# Substitutions in a minibinder against methylated-DNA--protein-cysteine methyltransferase

The target was methylated-DNA--protein-cysteine methyltransferase.

Target sequence: MALHRTYYRTAIGLIEIRGTERGIEGVSFVEADEGPQETDLEEKDLEEKRPKGDGAGGEGQRDGEKALPACLQACVQQLDEYFQGARQSFSLALALQGTAFQRRVWEALAAIPFGETRSYREIAEAIGNPKAVRAVGGANHNNPVGIIVPCHRVIGSDGSLTGYGGGLWRKEWLLNHEKAGR

Starting binder sequence: SPMTEKEKEKAKLVALFEKAEAAKGNPSEFKKVKEEIKDQIAIMLDDDKDDAIEKKMMAYVDSLQ

Structure prediction before any mutation:
């Protein structure tokens, strides 16, 4: 089963979406942890990352819908709706790759409602292992499907933003975005 | 008498290291078991005072071949 990739430009960076016909395996920011996009090299990244189509010799127009599995097309559409403020929850097939412990944490993350936060301790309690706070933090950081599995909604008990694979400024942006949309 | 919770967690970690040793001939399985070891270490070091110890232990696991 071939891994497919597609890209979605946001106000906080370029997102790479990875998956197969079975579901989304990855959503991550592919640019360095940097500020706004106006100085990005988007055109180079998009061209290098675009799949090459082979229209059997007679190709006059690349058909993007037919080049991507439906789950990746849905993921792009739903992320676009999320960033525009029109979507608060995702309805996507996910194929999360990780240890049994990691998957249990990621499932608990998915239950955090839009615009809400939980502490790492609350997640450890939710998975039935209240002593595993550090391990929850590690699993949260290693979340392969950002935003859709909302690791940005987990914060320190004192409200501090700690550990985010896309950088703390993106975590803060996402939390503020969700507060505005409540 | 039954084992303490710390003794149970240590036994799990020992078993994972044995599993990793047995998996050295299979790079895919070895890598997976190393991730399981890291999860177990993080579960056992659930105190804020353990950051330096955790970093050393994770670096050790990453170095295994």
């Amino acid at each position: 089963m071939a891994l497919h990739r597609t890209y979605y430009r946001t106000a906080i960076g370029l997102i790479e979406i990875r998956g197969t016909e079975r579901g989304i395996e990855g959503v991550s920011f592919v640019e360095a942890d940097e500020g706004p996009q106006e100085t990005d090299l988007e055109e180079k990244d998009l061209e290098e990352k675009r799949p090459k189509g082979d229209g059997a010799g007679g190709e006059g127009q690349r058909d993007g819908e037919k080049a991507l599995p439906a789950c990746l097309q849905a993921c792009v559409q739903q992320l676009d709706e999320y960033f525009q403020g029109a979507r608060q929850s995702f309805s996507l097939a996910l194929a999360l790759q990780g240890t049994a412990f990691q998957r249990r944490v990621w499932e608990a993350l998915a239950a955090i409602p839009f615009g809400e936060t939980r502490s790492y301790r609350e997640i450890a309690e939710a998975i039935g292992n209240p002593k595993a706070v550090r391990a929850v933090g590690g699993a949260n950081h290693n979340n392969p499907v950002g935003i859709i599995v909302p690791c940005h909604r987990v914060i320190g008990s004192d409200g501090s933003l700690t550990g985010y694979g896309g950088g703390l400024w993106r975590k803060e942006w996402l939390l503020n975005h969700e507060k505005a949309g409540r | 008498s039954p084992m303490t919770e710390k003794e149970k967690e240590k036994a799990k970690l020992v078993a994972l290291f044995e599993k990793a040793e047995a998996a050295k001939g299979n790079p895919s399985e070895f890598k997976k078991v190393k991730e399981e070891i890291k999860d177990q270490i993080a579960i056992m070091l659930d105190d804020d005072k353990d950051d330096a110890i955790e970093k050393k232990m994770m670096a050790y696991v990453d170095s295994l071949q």

All structures and outcomes here were predicted rather than measured, and real binding may differ.

1. The first step made the substitution Leu45→Met, in the loop between the binder's second and third helices, and the variant underperformed the starting design in silico. Leucine had only grazed the target's Arg134, and with methionine the binder could not be placed reliably. So faint a contact offered little explanation for the decline. The starting design remained the current lead.

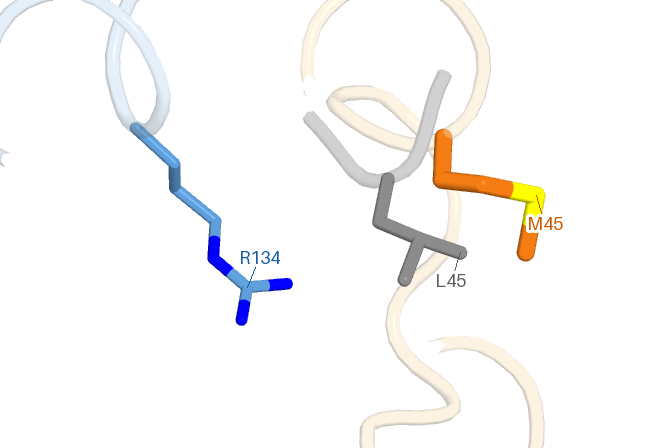
Leu45→Met beside target Arg134, with the old side chain in gray, the new one in orange and the target in blue. In every panel, a dashed line is a polar contact in that particular model; a bond that most other predictions lack is treated as absent in the text.

2. With Lys32→Leu, in the binder's second helix, the modelled interface improved. Lysine had made no consistent contact with the target, whereas leucine rested against Gly98 and Thr99 in a target loop. A branched, nonpolar side chain probably suited the exposed glycine backbone and neighbouring threonine better than a flexible, charged one. This variant became the current lead.

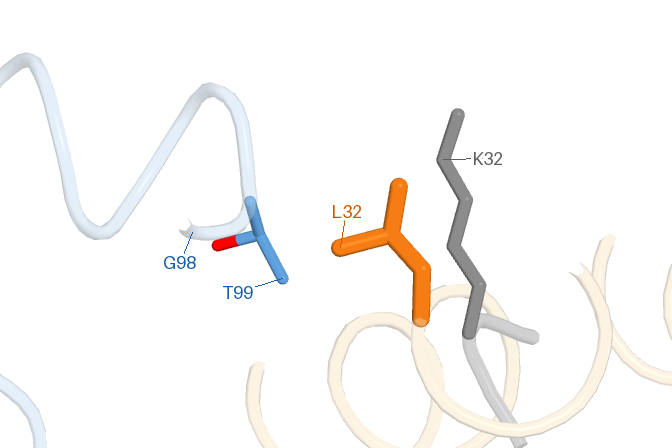
Lys32→Leu, shown with Gly98 and Thr99 of the target.

3. Ala52→Pro, in the binder's third helix, had a negative predicted effect. Neither residue engaged the target steadily, but the adjacent binder residue, Asp51, lost its salt bridge to the target's Arg134. Proline restricts the backbone and lacks an amide hydrogen, so it may have reshaped this part of the helix enough to pull Asp51 out of position. Alanine was kept.

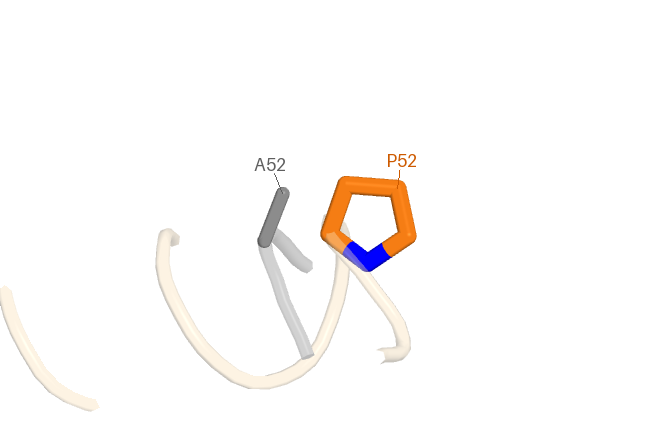
Ala52→Pro, with the old binder laid onto the new pose and no target residue near enough to draw.

4. The modelled interface deteriorated sharply after Ala42→Glu in the binder's second helix. Like alanine, glutamate lay against the target's Ala135, but farther along the helix the binder's Leu32 lost touch with target Gly98. A likely reading is that the space opposite Ala135 suited a methyl group, and that accommodating a longer, charged side chain shifted the binder. The substitution was dropped.

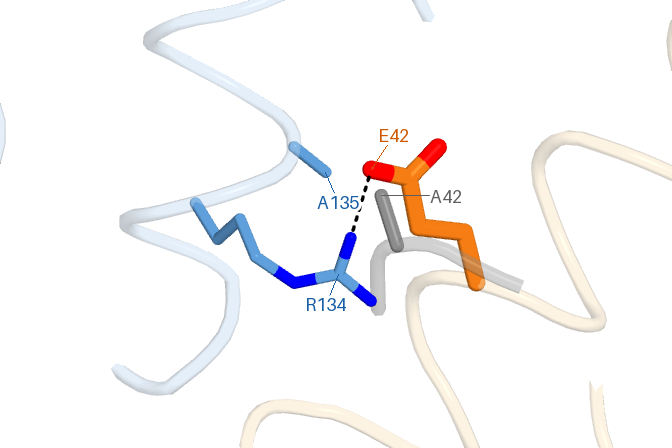
Ala42→Glu next to target residues Arg134 and Ala135.

5. A variant carrying Asp47→Ala in the binder's loop underperformed the current lead in silico. Position 47 had no persistent target contact before or after, and the binder's Asp46 even gained a hydrogen bond to the backbone of target Ala135. The contacts therefore did not account for the result, and Asp47 stayed.

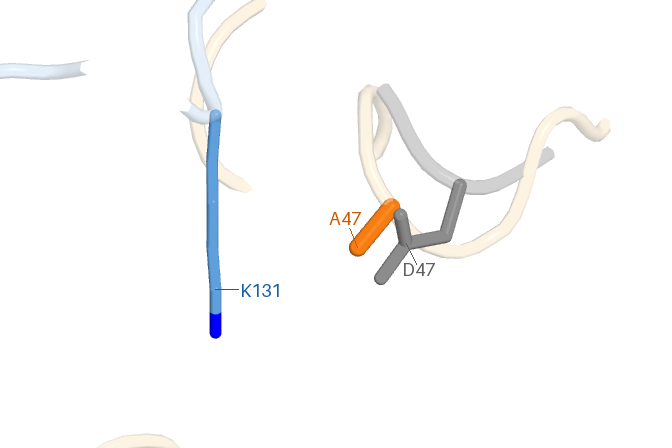
Asp47→Ala, with the target's Lys131 drawn alongside.

6. For Ile43→Tyr, in the binder's second helix, the predicted effect was strongly negative. Isoleucine had nestled against the target's Phe101 and Ala135, a small hydrophobic patch in an otherwise rather polar site. The tyrosine variant yielded no trustworthy arrangement of the two proteins. Its rigid ring and polar hydroxyl may have been too much for a space that fitted a compact aliphatic side chain, and isoleucine was retained.

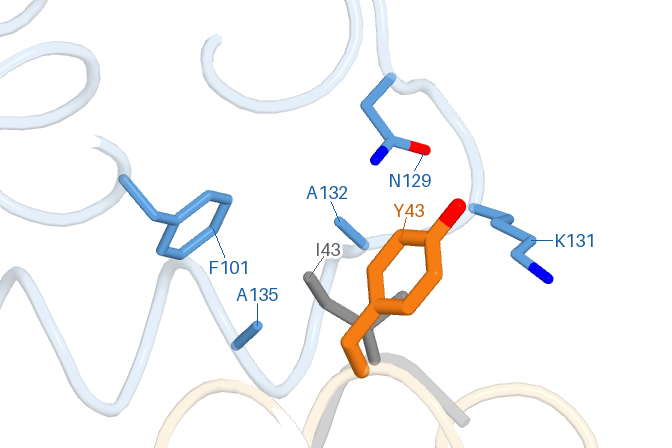
Ile43→Tyr among target residues Phe101, Asn129, Lys131, Ala132 and Ala135.

7. Next came Asp46→Ala in the binder's loop, which underperformed by a wide margin in silico. Aspartate had lain along target residues Lys131 to Arg134 and hydrogen-bonded to the backbone of Val133 and Arg134. Those two sit at the start of a helix, where exposed amide groups typically welcome a carboxylate. Alanine's side chain cannot accept such bonds, which may be why the binder's position became uncertain. The current lead was unchanged.

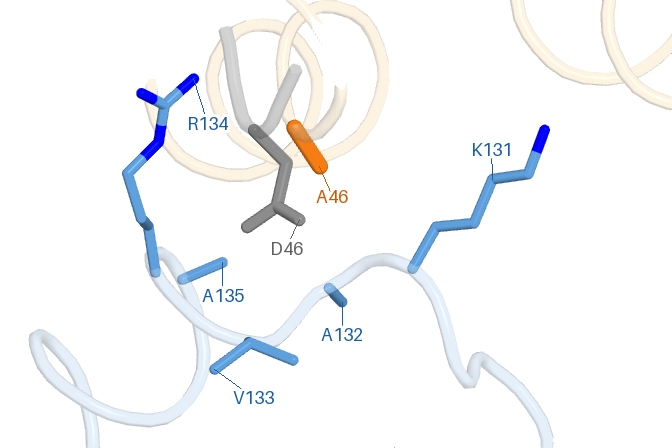
Asp46→Ala against the target segment from Lys131 to Ala135.

8. Leu32→Asn, in the binder's second helix, made the modelled interface deteriorate. Where leucine had covered both Gly98 and Thr99 of the target, asparagine only brushed Thr99. The two side chains branch in a similar way, so the comparison suggested that leucine's nonpolar surface mattered as well as its shape. Leucine stayed in place.

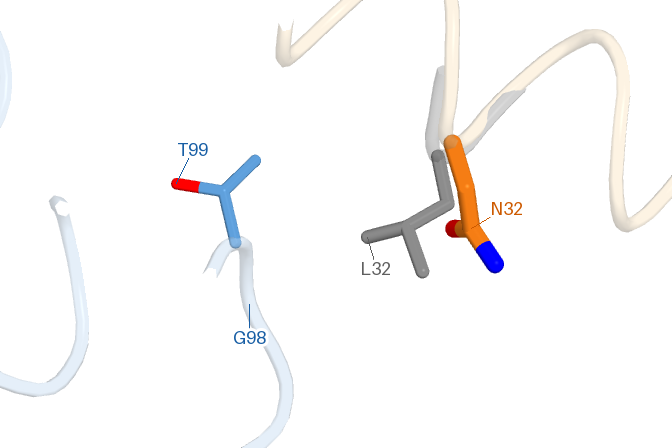
Leu32→Asn near the target's Gly98 and Thr99.

9. The predicted effect of Asp46→Tyr, in the binder's loop, was large and negative. Tyrosine still leaned on the target's Lys131 and Val133, but the contacts with Ala132 and Arg134 disappeared, along with the hydrogen bonds to the target backbone. An aromatic ring apparently could not stand in for a short carboxylate pointing at backbone amides, and the variant was set aside.

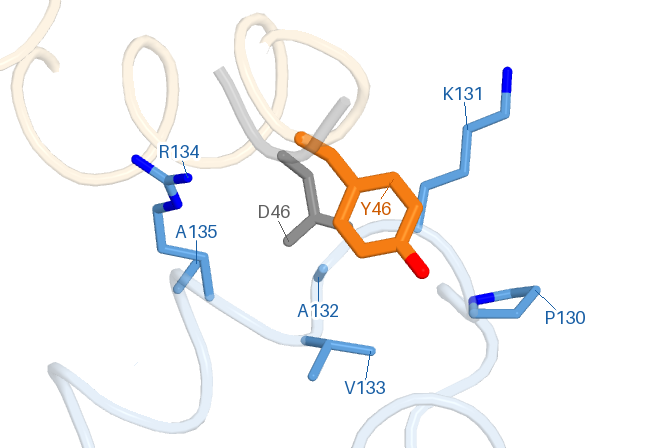
Asp46→Tyr, shown with target residues Pro130 through Ala135.

10. Glu36→Lys reversed a charge on the binder's second helix, and the modelled interface deteriorated badly. Glutamate had sat against the target's Thr99, while the lysine variant had no dependable placement. This face of the target carries Lys131 and Arg134, so a less acidic binder may have been less complementary to it, although Glu36 had formed no salt bridge with either. Glutamate was kept.

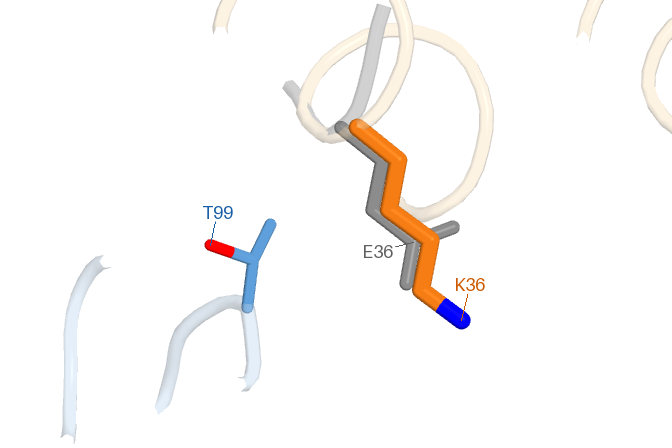
Glu36→Lys beside Thr99 of the target.

11. With Asp46→Met in its loop, the binder heavily underperformed the current lead in silico. Aspartate's hold on the target stretch from Lys131 to Arg134 gave way to a complex that could not be modelled with confidence. Small, aromatic and flexible replacements had now all fared poorly, which pointed to the missing carboxylate and its hydrogen bonds as the shared cause. Asp46 was retained.

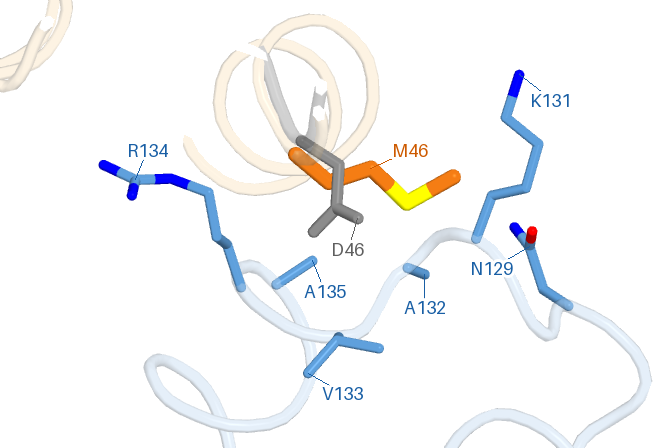
Asp46→Met, with the variant laid onto the earlier design's pose near target Asn129 and Lys131 through Ala135.

12. Glu36→Tyr, in the binder's second helix, had a strongly negative predicted effect. In place of glutamate's contact with target Thr99, there was no well-defined binding position at all. Since neutral tyrosine and positive lysine were both costly, charge reversal alone could not be the explanation. The loss of glutamate's negative charge, or of its fit beside Thr99, seemed likelier. The current lead stood.

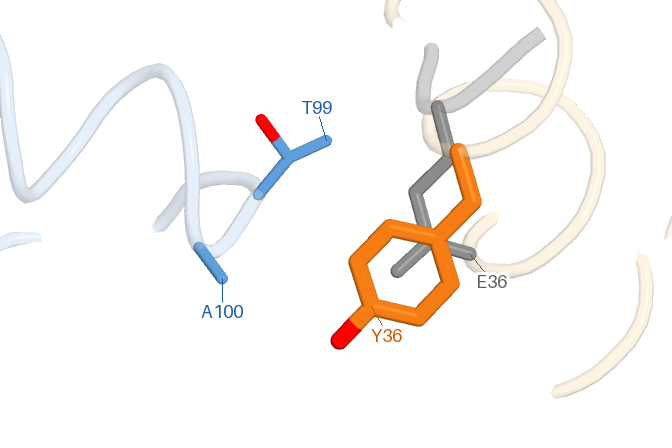
Glu36→Tyr with the target's Thr99 and Ala100.

13. After Asp48→Tyr in the binder's loop, the modelled interface deteriorated. Aspartate had been only in marginal contact with the target's Arg134, and the tyrosine residue formed a hydrogen bond to it through its own backbone. That gain did not explain the outcome, though it might have been outweighed by removing a negative charge near the arginine. The substitution was not carried forward.

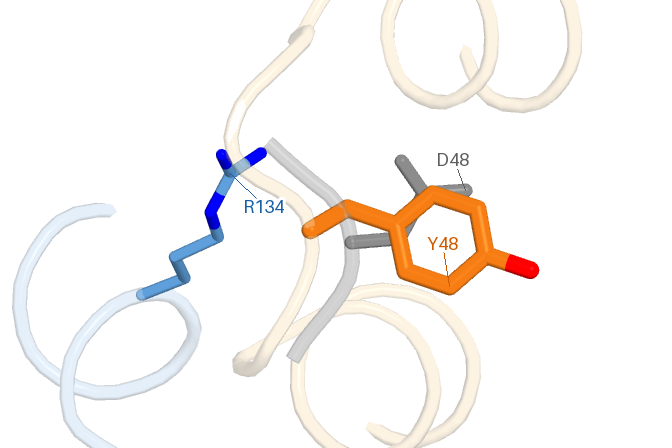
Asp48→Tyr alongside target Arg134.

14. The variant with Glu35→Gln, in the binder's second helix, outperformed the current lead in silico. Glutamate had just skimmed the target's Thr99 and Gln102, whereas glutamine settled against both. The two side chains are nearly the same size, but a neutral amide is easier to draw out of water than a carboxylate, which plausibly helped beside these uncharged polar residues. Gln35 joined Leu32 in the current lead.

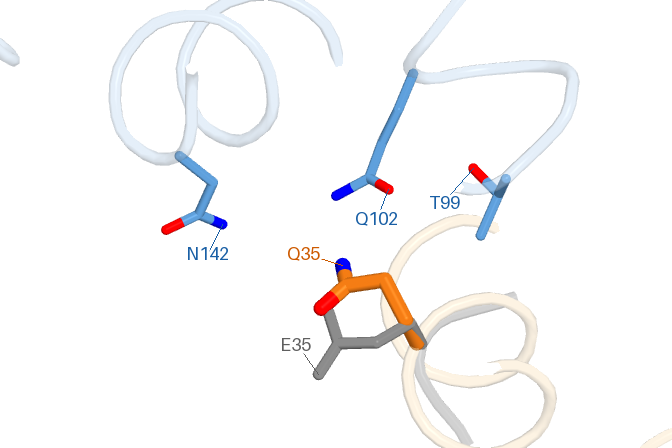
Glu35→Gln, shown with target residues Thr99, Gln102 and Asn142.

15. Asp39→Glu lengthened a side chain in the binder's second helix by one carbon, and the predicted effect was negative. Glutamate preserved the hydrogen bond to target Thr99 and the packing against Thr99 and Phe101. One helical turn away, however, the binder's Ile43 lost contact with Phe101 and met the target's Ala132. The extra length may have nudged the helix away from its preferred hydrophobic contact, and aspartate was kept.

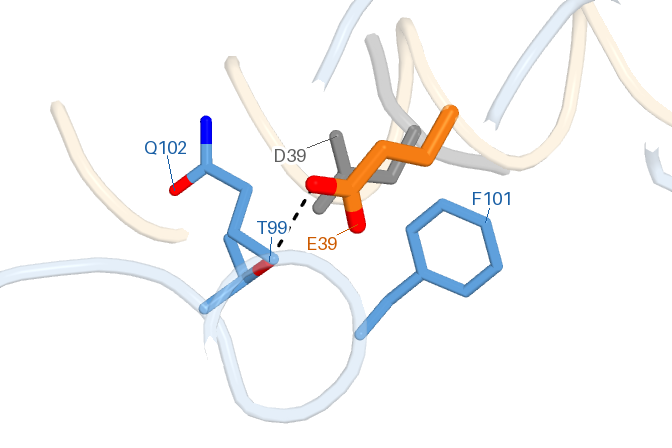
Asp39→Glu next to Thr99, Phe101 and Gln102 of the target.

16. Asp47→Tyr, in the binder's loop, underperformed severely in silico. Tyrosine pressed against the target's Lys131, which aspartate had scarcely reached, and the binder's Asp46 gained a hydrogen bond to the backbone of target Ala135. As with alanine here, the contacts left the decline unexplained. Both substitutions removed an aspartate that may have supported the loop's shape or complemented the nearby positive charges. Asp47 remained.

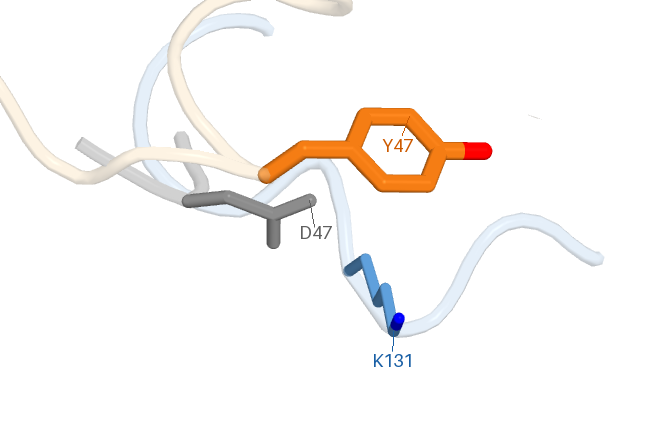
Asp47→Tyr beside the target's Lys131.

17. When Glu54→Phe was made in the binder's third helix, the modelled interface improved. Glutamate had both lain against the target's Arg134 and formed a salt bridge with it, and phenylalanine kept only the packing. Aromatic rings can pair well with arginine's flat, charged end, and the binder's Asp51 still supplied a salt bridge, so a ring may have been more useful here than another acid. Phe54 was carried into the current lead.

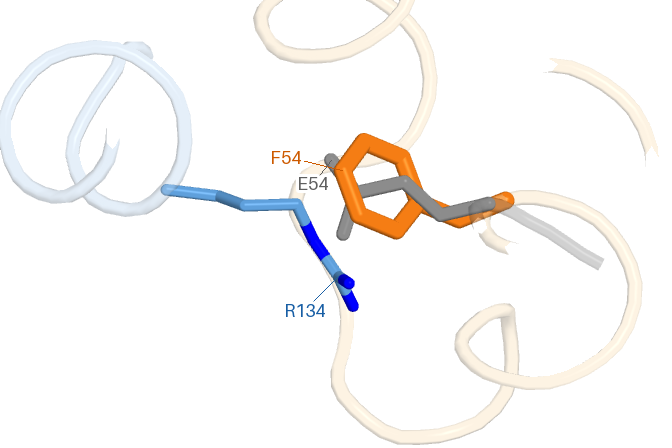
Glu54→Phe with Arg134 of the target.

18. Leu32→Ala, in the binder's second helix, gave a negative predicted effect. Leucine's packing against target Gly98 and Thr99 dwindled to a glancing contact with Thr99. Taken with the lysine and asparagine variants, this suggested that the position needed both nonpolar character and enough reach to meet the target loop. Leucine was retained.

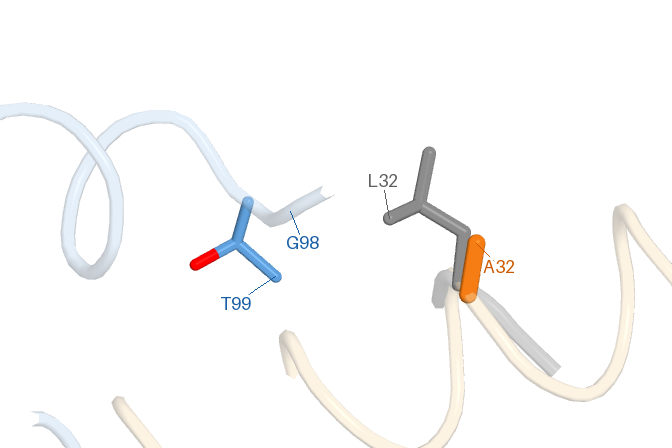
Leu32→Ala near target Gly98 and Thr99.

The best design overall came from step 17 and combined Lys32→Leu, Glu35→Gln and Glu54→Phe. It far outperformed the starting design in silico, and its interface was predicted with confidence.

Final binder sequence: SPMTEKEKEKAKLVALFEKAEAAKGNPSEFKLVKQEIKDQIAIMLDDDKDDAIFKKMMAYVDSLQ

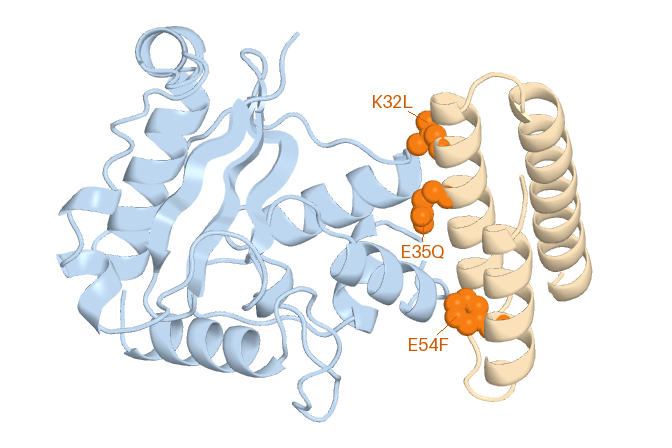
The whole final complex, with the target in pale blue, the binder in pale orange and the side chains that differ from the start as orange spheres.

Against the target region from Gly98 to Gln102, the predictions favored a closely fitted binder helix. It carried a sizeable nonpolar residue at Leu32, a neutral amide at Gln35, an acid at Glu36 and a short acid at Asp39, hydrogen-bonded to target Thr99. Farther along, a small Ala42 suited the space opposite target Ala135, and an aliphatic Ile43 suited target Phe101.

Around the target's Arg134, the predictions strongly favored aspartate at binder position 46, where it bonded to the backbone of Val133 and Arg134. The arginine was also held by a salt bridge from the binder's Asp51, the ring of Phe54 and backbone hydrogen bonds from Leu45 and Asp47.

The binder changes to avoid, as modelled, were bulkier side chains at 42 and 43, a longer acid at 39, methionine at 45, proline at 52 and loss of the acids at 36, 46, 47 or 48. At 47 and 48, the predictions preferred aspartate even over replacements that made more contact with the target.